# Fitting a minibinder to an acidic and aromatic site

The site considered here, on aminoglycoside N(6')-acetyltransferase type 1 from Eubacteriales, mixes carboxylates with aromatic rings, many of them in loops. Carboxylates need polar partners to replace the water they shed on binding, while rings offer surfaces to pack against. An 87-residue minibinder has to accommodate both at close quarters.

Target sequence: MDLLKIRAFEDDDILLMKTWLNKEHVMKWYEDPDAWLSEIYGRFDKFSFINHFIALYDRNPIGFCQYYICADADEHWYGNIPITGSYSIDYLIGEENYLGKGFGKAIIALLVNKVFSLDKAQRIIVFPEPENIASCKSLLANGFIFDEKNKLYCKTK

Starting binder: SEDEKLADILRDLRRIERRAGDRLTENERDILIDLIARISRRLGDTEGLEEKIAYLEERGMGKALPSLRFIYRMAKRFVKRFPDALE

Predicted structure:
């Protein structure tokens, strides 16, 4: 995993992202490619609160990830968890050959490091589908704890 | 179209509210009412909208349409959880 890095998303990545979003293993959990692409198209204005990245292994793009401050998302899935200091993350592996090899866990670790370097960050919360066992396990492997009351995963700084 | 997708989602979520409402956790109810109200407003479909807006305002929830990503993700989650409500 020393060869795994994330870098800021660039316009030249849009076609690759569109290709990934239309793959069956991605659509299973991420559903609508156009909904995700609309956020990328708006990343300099309406969605500027989201930080988008490409994950690279040995300089090769393999996936996408992002983080955002929950207070700016206007999403209401947090239950009784304080919105102040809460960040969330999303991550996917686009290249099928990299599935099931620990790259998802490693991408989450890189995201956690970036978010917890931010002075305002107090916790990361994630609301994956319970049936997405791979995502849930990757969160647990990164020290996230399942919050039974709120039915979400949380890692405190 | 985007509006057609939102209308289909709204229909499904309203059915879930009517047929499975007593099976919702408190958080699920908040999410469901929030989505129904915000999609209804976007589409101009005012059925029951004032009651839902009042519910959300008492709970301090926003009025703008959330991202399409969030709407579609949550709609899928509700549909998968309550398929019997859509039969």
């Amino acid at each position: 995993m020393d060869l795994l890095k994330i870098r800021a998303f660039e316009d030249d990545d849009i076609l690759l992202m569109k290709t990934w979003l239309n793959k069956e293993h991605v659509m299973k959990w991420y559903e609508d490619p156009d909904a995700w692409l609309s956020e990328i198209y708006g990343r300099f204005d309406k969605f500027s609160f989201i930080n988008h990245f490409i994950a690279l292994y040995d300089r090769n793009p393999i996936g996408f990830c992002q983080y955002y401050i929950c207070a700016d998302a206007d999403e209401h899935w947090y239950g009784n968890i304080p919105i102040t200091g809460s960040y969330s993350i999303d991550y996917l592996i686009g290249e099928e050959n990299y599935l099931g090899k620990g790259f998802g866990k490693a991408i989450i670790a890189l995201l956690v490091n970036k978010v917890f370097s931010l002075d305002k960050a107090q916790r990361i919360i994630v609301f994956p589908e319970p049936e997405n066992i791979a995502s849930c396990k990757s969160l647990l492997a990164n020290g996230f704890i399942f919050d039974e009351k709120n039915k979400l995963y949380c890692k405190t700084k | 179209s985007e509006d057609e997708k939102l209308a289909d989602i709204l229909r499904d979520l309203r059915r879930i509210e009517r047929r499975a409402g007593d099976r919702l956790t408190e958080n699920e109810r908040d999410i469901l009412i929030d989505l129904i109200a915000r999609i209804s407003r976007r589409l101009g479909d005012t059925e029951g909208l004032e009651e839902k807006i009042a519910y959300l305002e008492e709970r301090g929830m926003g009025k703008a349409l959330p991202s399409l990503r969030f709407i579609y993700r949550m709609a899928k989650r509700f549909v998968k959880r309550f398929p019997d409500a859509l039969e």

All structures and binding changes come from a model's predictions for each variant, and none is measured. Each step alters the template, meaning the best design so far, and is compared with it.

## Step 1: Arg69Tyr and Arg77Glu

Against the template, this variant is predicted to lose heavily on affinity. In the binder's fourth helix, Arg69 forms salt bridges with target Glu39 and Glu75, while Arg77 hydrogen-bonds to the backbone of target Phe127 and Pro128. The changes remove one positive charge and reverse another, plausibly a poor match for an acidic site. The model cannot place the variant reliably, so its contacts are unknown.

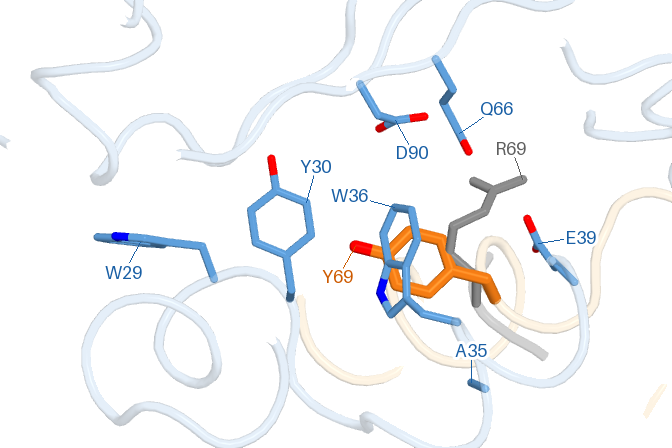
Arg69Tyr, overlaid on the template's pose near target Trp36, Glu39 and Asp90, with the old side chain gray, the new one orange and target residues blue. The close-ups each come from a single predicted structure, whose polar contacts are dashed; the text goes by what most predictions agree on, which may be fewer bonds.

## Step 2: Arg69Tyr

In silico, affinity declines relative to the template. The tyrosine packs against target Tyr30, Ala35, Trp36 and Glu39 but cannot form arginine's salt bridges. Binder Asp34 and Gly62 also lose their hydrogen bonds to target His76, suggesting that the bulky ring disturbs the wider fit.

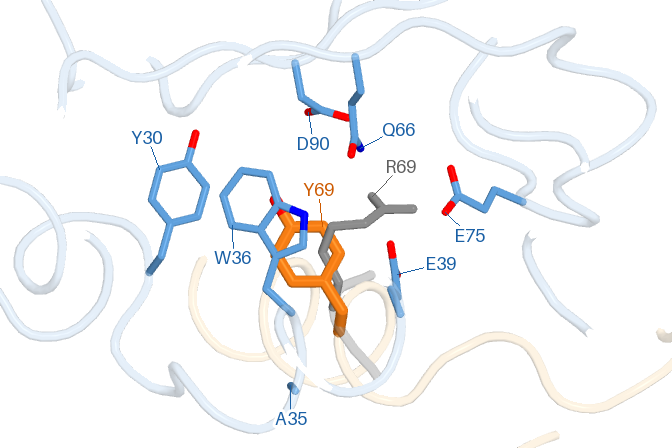
Arg69Tyr with target Tyr30, Ala35, Trp36 and Glu39.

## Step 3: Ala64Arg

Predicted binding probably persists unchanged with Ala64Arg. This binder loop position only grazes target Asp74, whether it holds alanine or arginine. The added charge finds no salt bridge, and the template stays.

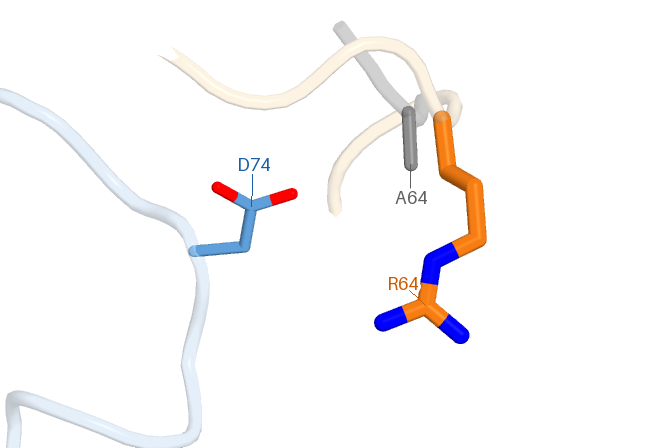
Ala64Arg beside target Asp74.

## Step 4: Lys63Glu

The Lys63Glu variant is expected to bind about as strongly as the template. The lysine merely brushes target Asp74, and the glutamate has no lasting target contact. The charge on this loop residue appears to matter little, and the change is not kept.

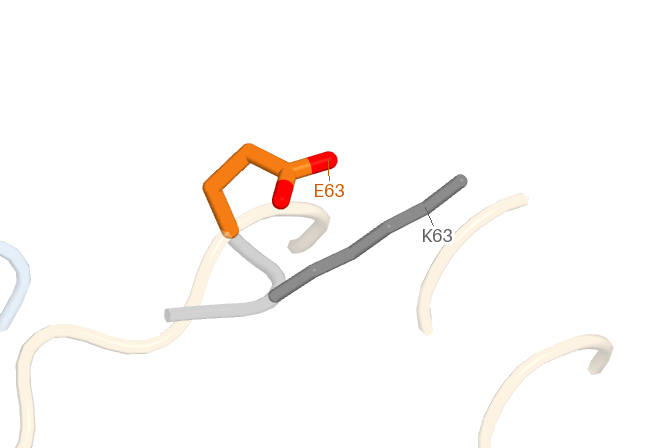
Lys63Glu, with no target residue near enough to draw.

## Step 5: Phe70Tyr

With Phe70Tyr, the modelled interface binds better. The ring, on the binder's fourth helix, still packs against target Glu75 and Trp77, and the residue now hydrogen-bonds to the backbone of target His76. Adding a hydroxyl without sacrificing packing likely explains the gain, even though binder Asp34 loses its hydrogen bond to that histidine. This variant becomes the template.

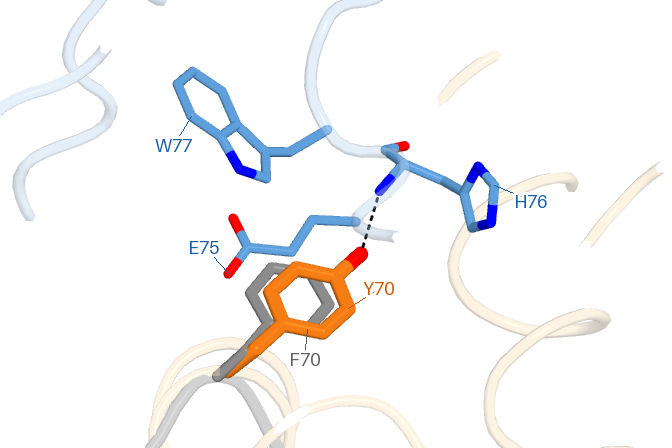
Phe70Tyr with target Glu75, His76 and Trp77.

## Step 6: Asp34Trp and Arg38Lys

Computed binding strength seems far lower than for the template. Both positions lie on the binder's second helix. Trp34 extends aspartate's packing on target His76 to target Asp74. Lys38, however, keeps none of arginine's bonds: a salt bridge and backbone hydrogen bond to target Asp74, and a hydrogen bond to His76. Lysine may lack the necessary reach and hydrogen-bonding geometry, but the large tryptophan could also be responsible.

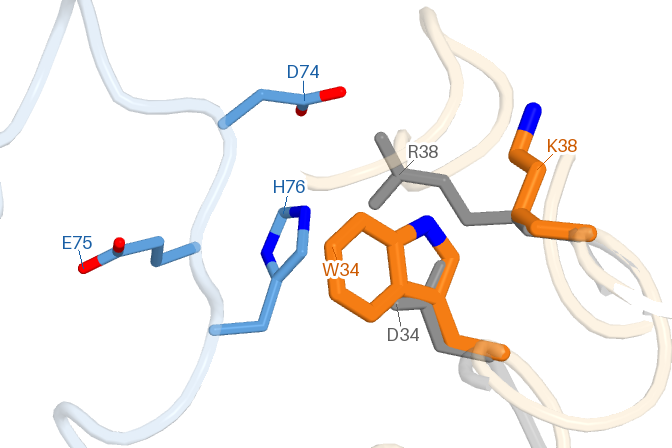
Asp34Trp and Arg38Lys with target Asp74, Glu75 and His76.

## Step 7: Ile31Lys and Arg38Ser

Against the template, this pair loses on predicted affinity. Ile31, also on the binder's second helix, packs against target His76 and Trp77, whereas lysine touches only Trp77. The short Ser38 gives up all of arginine's target contacts. Either loss could account for the decline.

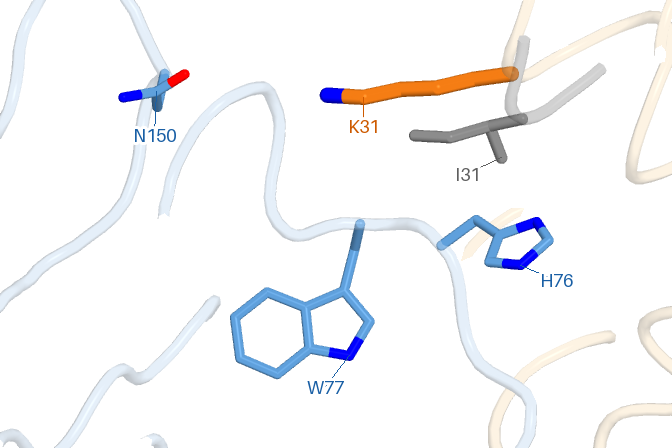
Ile31Lys with target His76, Trp77 and Asn150.

## Step 8: Ile31Asn

In silico, the Ile31Asn variant's affinity falls below the template's. Asparagine packs on target His76 and hydrogen-bonds to its backbone, but loses contact with target Trp77. With the previous step, this suggests that a nonpolar side chain suits these rings better, as a buried amide may not repay the cost of shedding water.

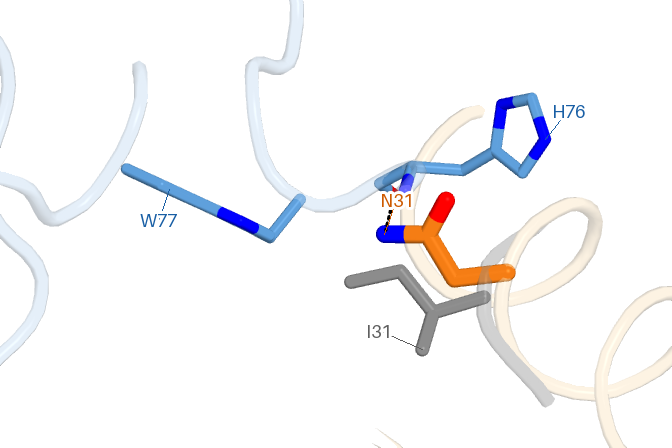
Ile31Asn with target His76 and Trp77.

## Step 9: Lys5Arg and Arg69Ile

Binding is predicted to remain about the same. On the binder's first helix, Arg5 keeps lysine's salt bridge to target Asp32 and adds one to target Glu31. Ile69 forfeits arginine's salt bridges but packs against target Ala35, Trp36 and Glu39. The effects may offset each other, or isoleucine may simply fit well enough; a charge at position 69 is evidently not indispensable. The template stays.

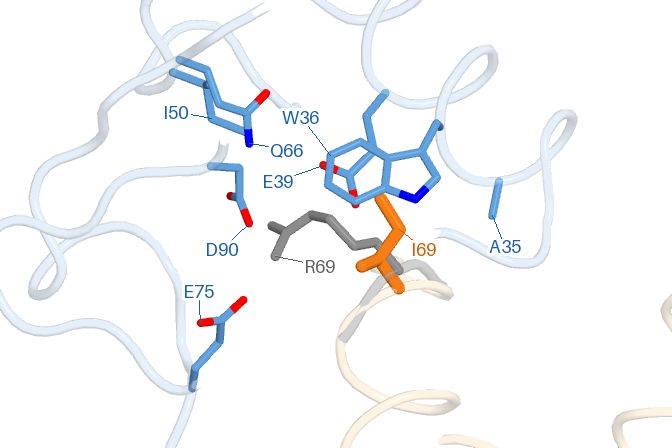
Arg69Ile with target Ala35, Trp36, Glu39 and Glu75.

## Step 10: Gly62Lys and Lys76Arg

This variant is expected to bind far less strongly than the template. Binder Gly62 sits in a loop at the edge of target Asp74 and His76. Binder Lys76, on the fourth helix, forms salt bridges with target Glu31 and Glu129 and hydrogen-bonds to the backbone of target Lys28. No dependable pose emerges for the variant. The loop may need glycine's flexibility, or arginine may fit poorly in lysine's place.

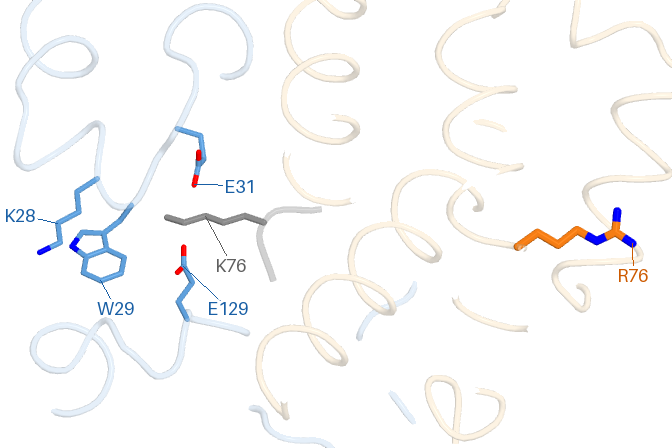
Lys76Arg, overlaid on the template's pose near target Lys28, Glu31 and Glu129.

## Step 11: Ala64Leu and Arg73Ser

With these changes, the modelled interface binds better. On the binder's fourth helix, Ser73 abandons arginine's packing on target Trp36 and its salt bridge to target Asp90. Meanwhile the loop engages more closely: the backbone of Leu64 hydrogen-bonds to target Asp74, binder Lys63 packs on that residue, and binder Leu65 packs against target Phe47 and Phe49. A better-seated loop may outweigh the lost contacts. Both changes enter the template.

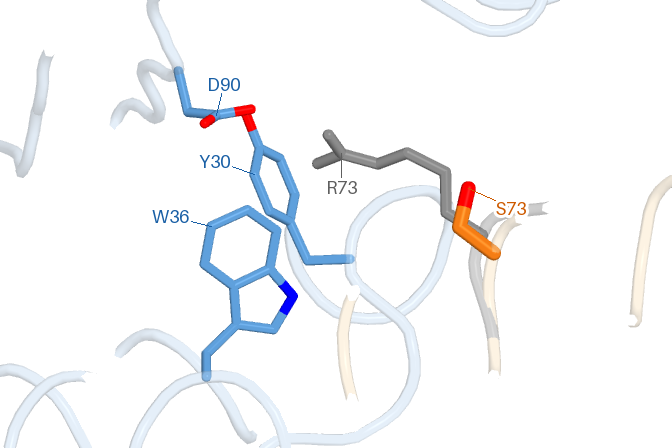
Arg73Ser with target Tyr30, Trp36 and Asp90.

## Step 12: Leu65His and Arg69Lys

Computed binding strength seems level with the template. His65 keeps leucine's contacts with target Phe47 and Asp74, and trades packing on Phe49 for a hydrogen bond to the backbone of target Lys46. Lys69 retains the salt bridge to target Glu39 and pairs with target Asp90 instead of Glu75. These exchanges appear roughly even, and neither change is kept.

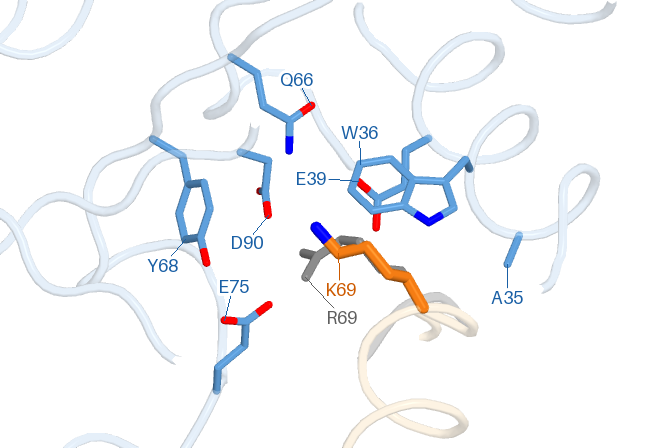
Arg69Lys with target Trp36, Glu39, Glu75 and Asp90.

## Step 13: Leu65Ile and Arg69Glu

Against the template, this variant is predicted to lose on affinity. Ile65 still holds target Asp74 but no longer packs against target Phe47 or Phe49, perhaps because it branches closer to the backbone. Glu69 puts a negative charge beside target Glu39 and Glu75, replacing attraction with likely repulsion. Both changes could contribute.

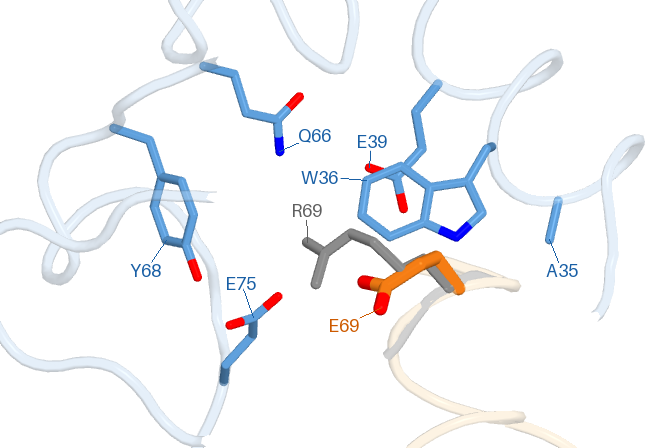
Arg69Glu with target Trp36, Glu39 and Glu75.

## Step 14: Ser73Arg

In silico, affinity is on par with the template. Where serine has no stable target contact, restoring arginine recovers the salt bridge to target Asp90, with no clear benefit. This points to Ala64Leu as the source of the gain in step 11. Since Leu64 bonds through its backbone, its side chain probably acts indirectly, by shaping the loop. Ser73 stays.

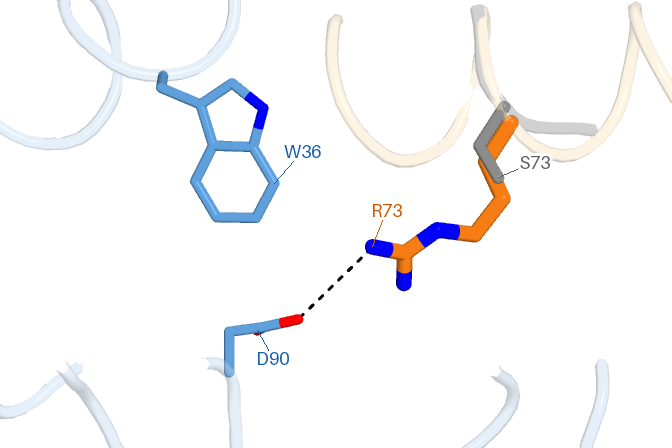
Ser73Arg with target Trp36 and Asp90.

## Step 15: Leu24Met

Predicted binding probably holds steady with Leu24Met. Neither side chain makes a persistent target contact from this binder loop, so swapping one nonpolar residue for another offers the interface little. The template keeps leucine.

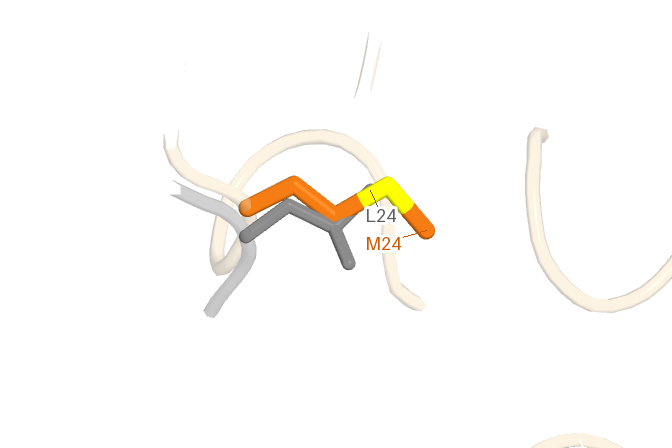
Leu24Met, with no target residue within drawing range.

## Step 16: Leu65Phe

The Leu65Phe variant is expected to bind more strongly than the template. Phenylalanine preserves leucine's packing on target Phe47, Phe49 and Asp74, along with its backbone hydrogen bond to Asp74, and also reaches target Lys46. The broad ring likely covers this aromatic patch more fully. The change is kept.

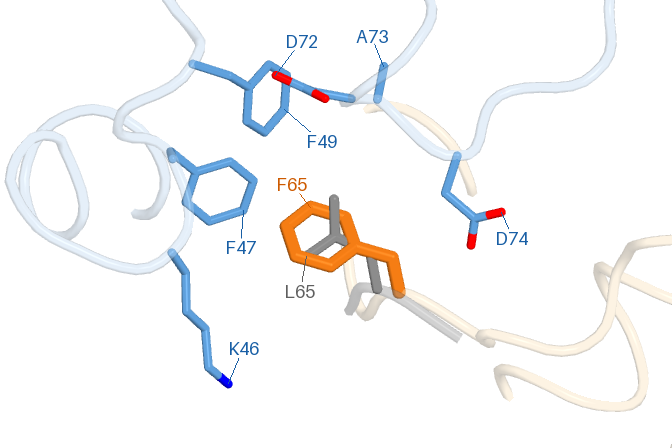
Leu65Phe with target Lys46, Phe47, Phe49 and Asp74.

## The resulting design

The best design overall carries Ala64Leu, Leu65Phe, Phe70Tyr and Arg73Ser. It is predicted to bind far better than the starting binder, and the model is confident in its interface.

Final binder: SEDEKLADILRDLRRIERRAGDRLTENERDILIDLIARISRRLGDTEGLEEKIAYLEERGMGKLFPSLRYIYSMAKRFVKRFPDALE

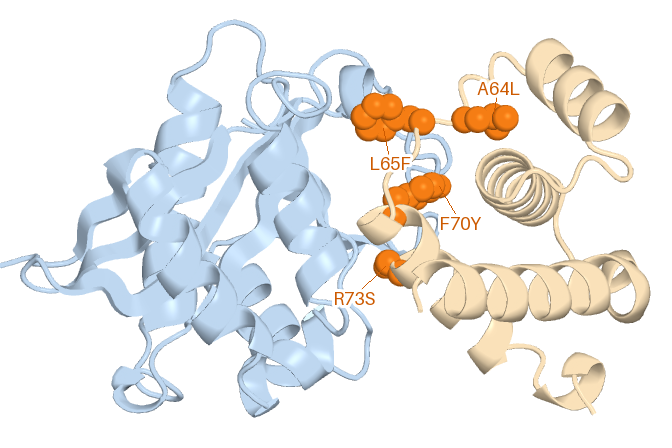
The final complex, with the target pale blue, the binder pale orange and the changed side chains as orange spheres.

## What this target asks of a binder

The predictions favor a binder that grips the target loop from Asp74 to Trp77 and covers the nearby phenylalanines. On the binder, that means tyrosine at 70 for packing plus a hydrogen bond, leucine at 64 to help seat the loop, and phenylalanine at 65 against target Phe47 and Phe49. They also favor retaining nonpolar Ile31 beside target His76, and Arg38 paired with target Asp74.

Basic residues meet the target's other carboxylates: binder Lys5 pairs with Asp32, Arg69 with Glu39 and Glu75, Lys76 with Glu31 and Glu129, and Lys80 with Glu129 and Glu131. Position 69 tolerates lysine or isoleucine in the combinations tried, while the salt bridge from position 73 appears dispensable.

The predictions disfavor tyrosine at binder position 69, polar replacements at 31, and probably an acid at 69. Replacing binder Arg38, Gly62, Lys76 or Arg77 also looks risky, although each is changed only alongside another residue, so its own contribution remains uncertain.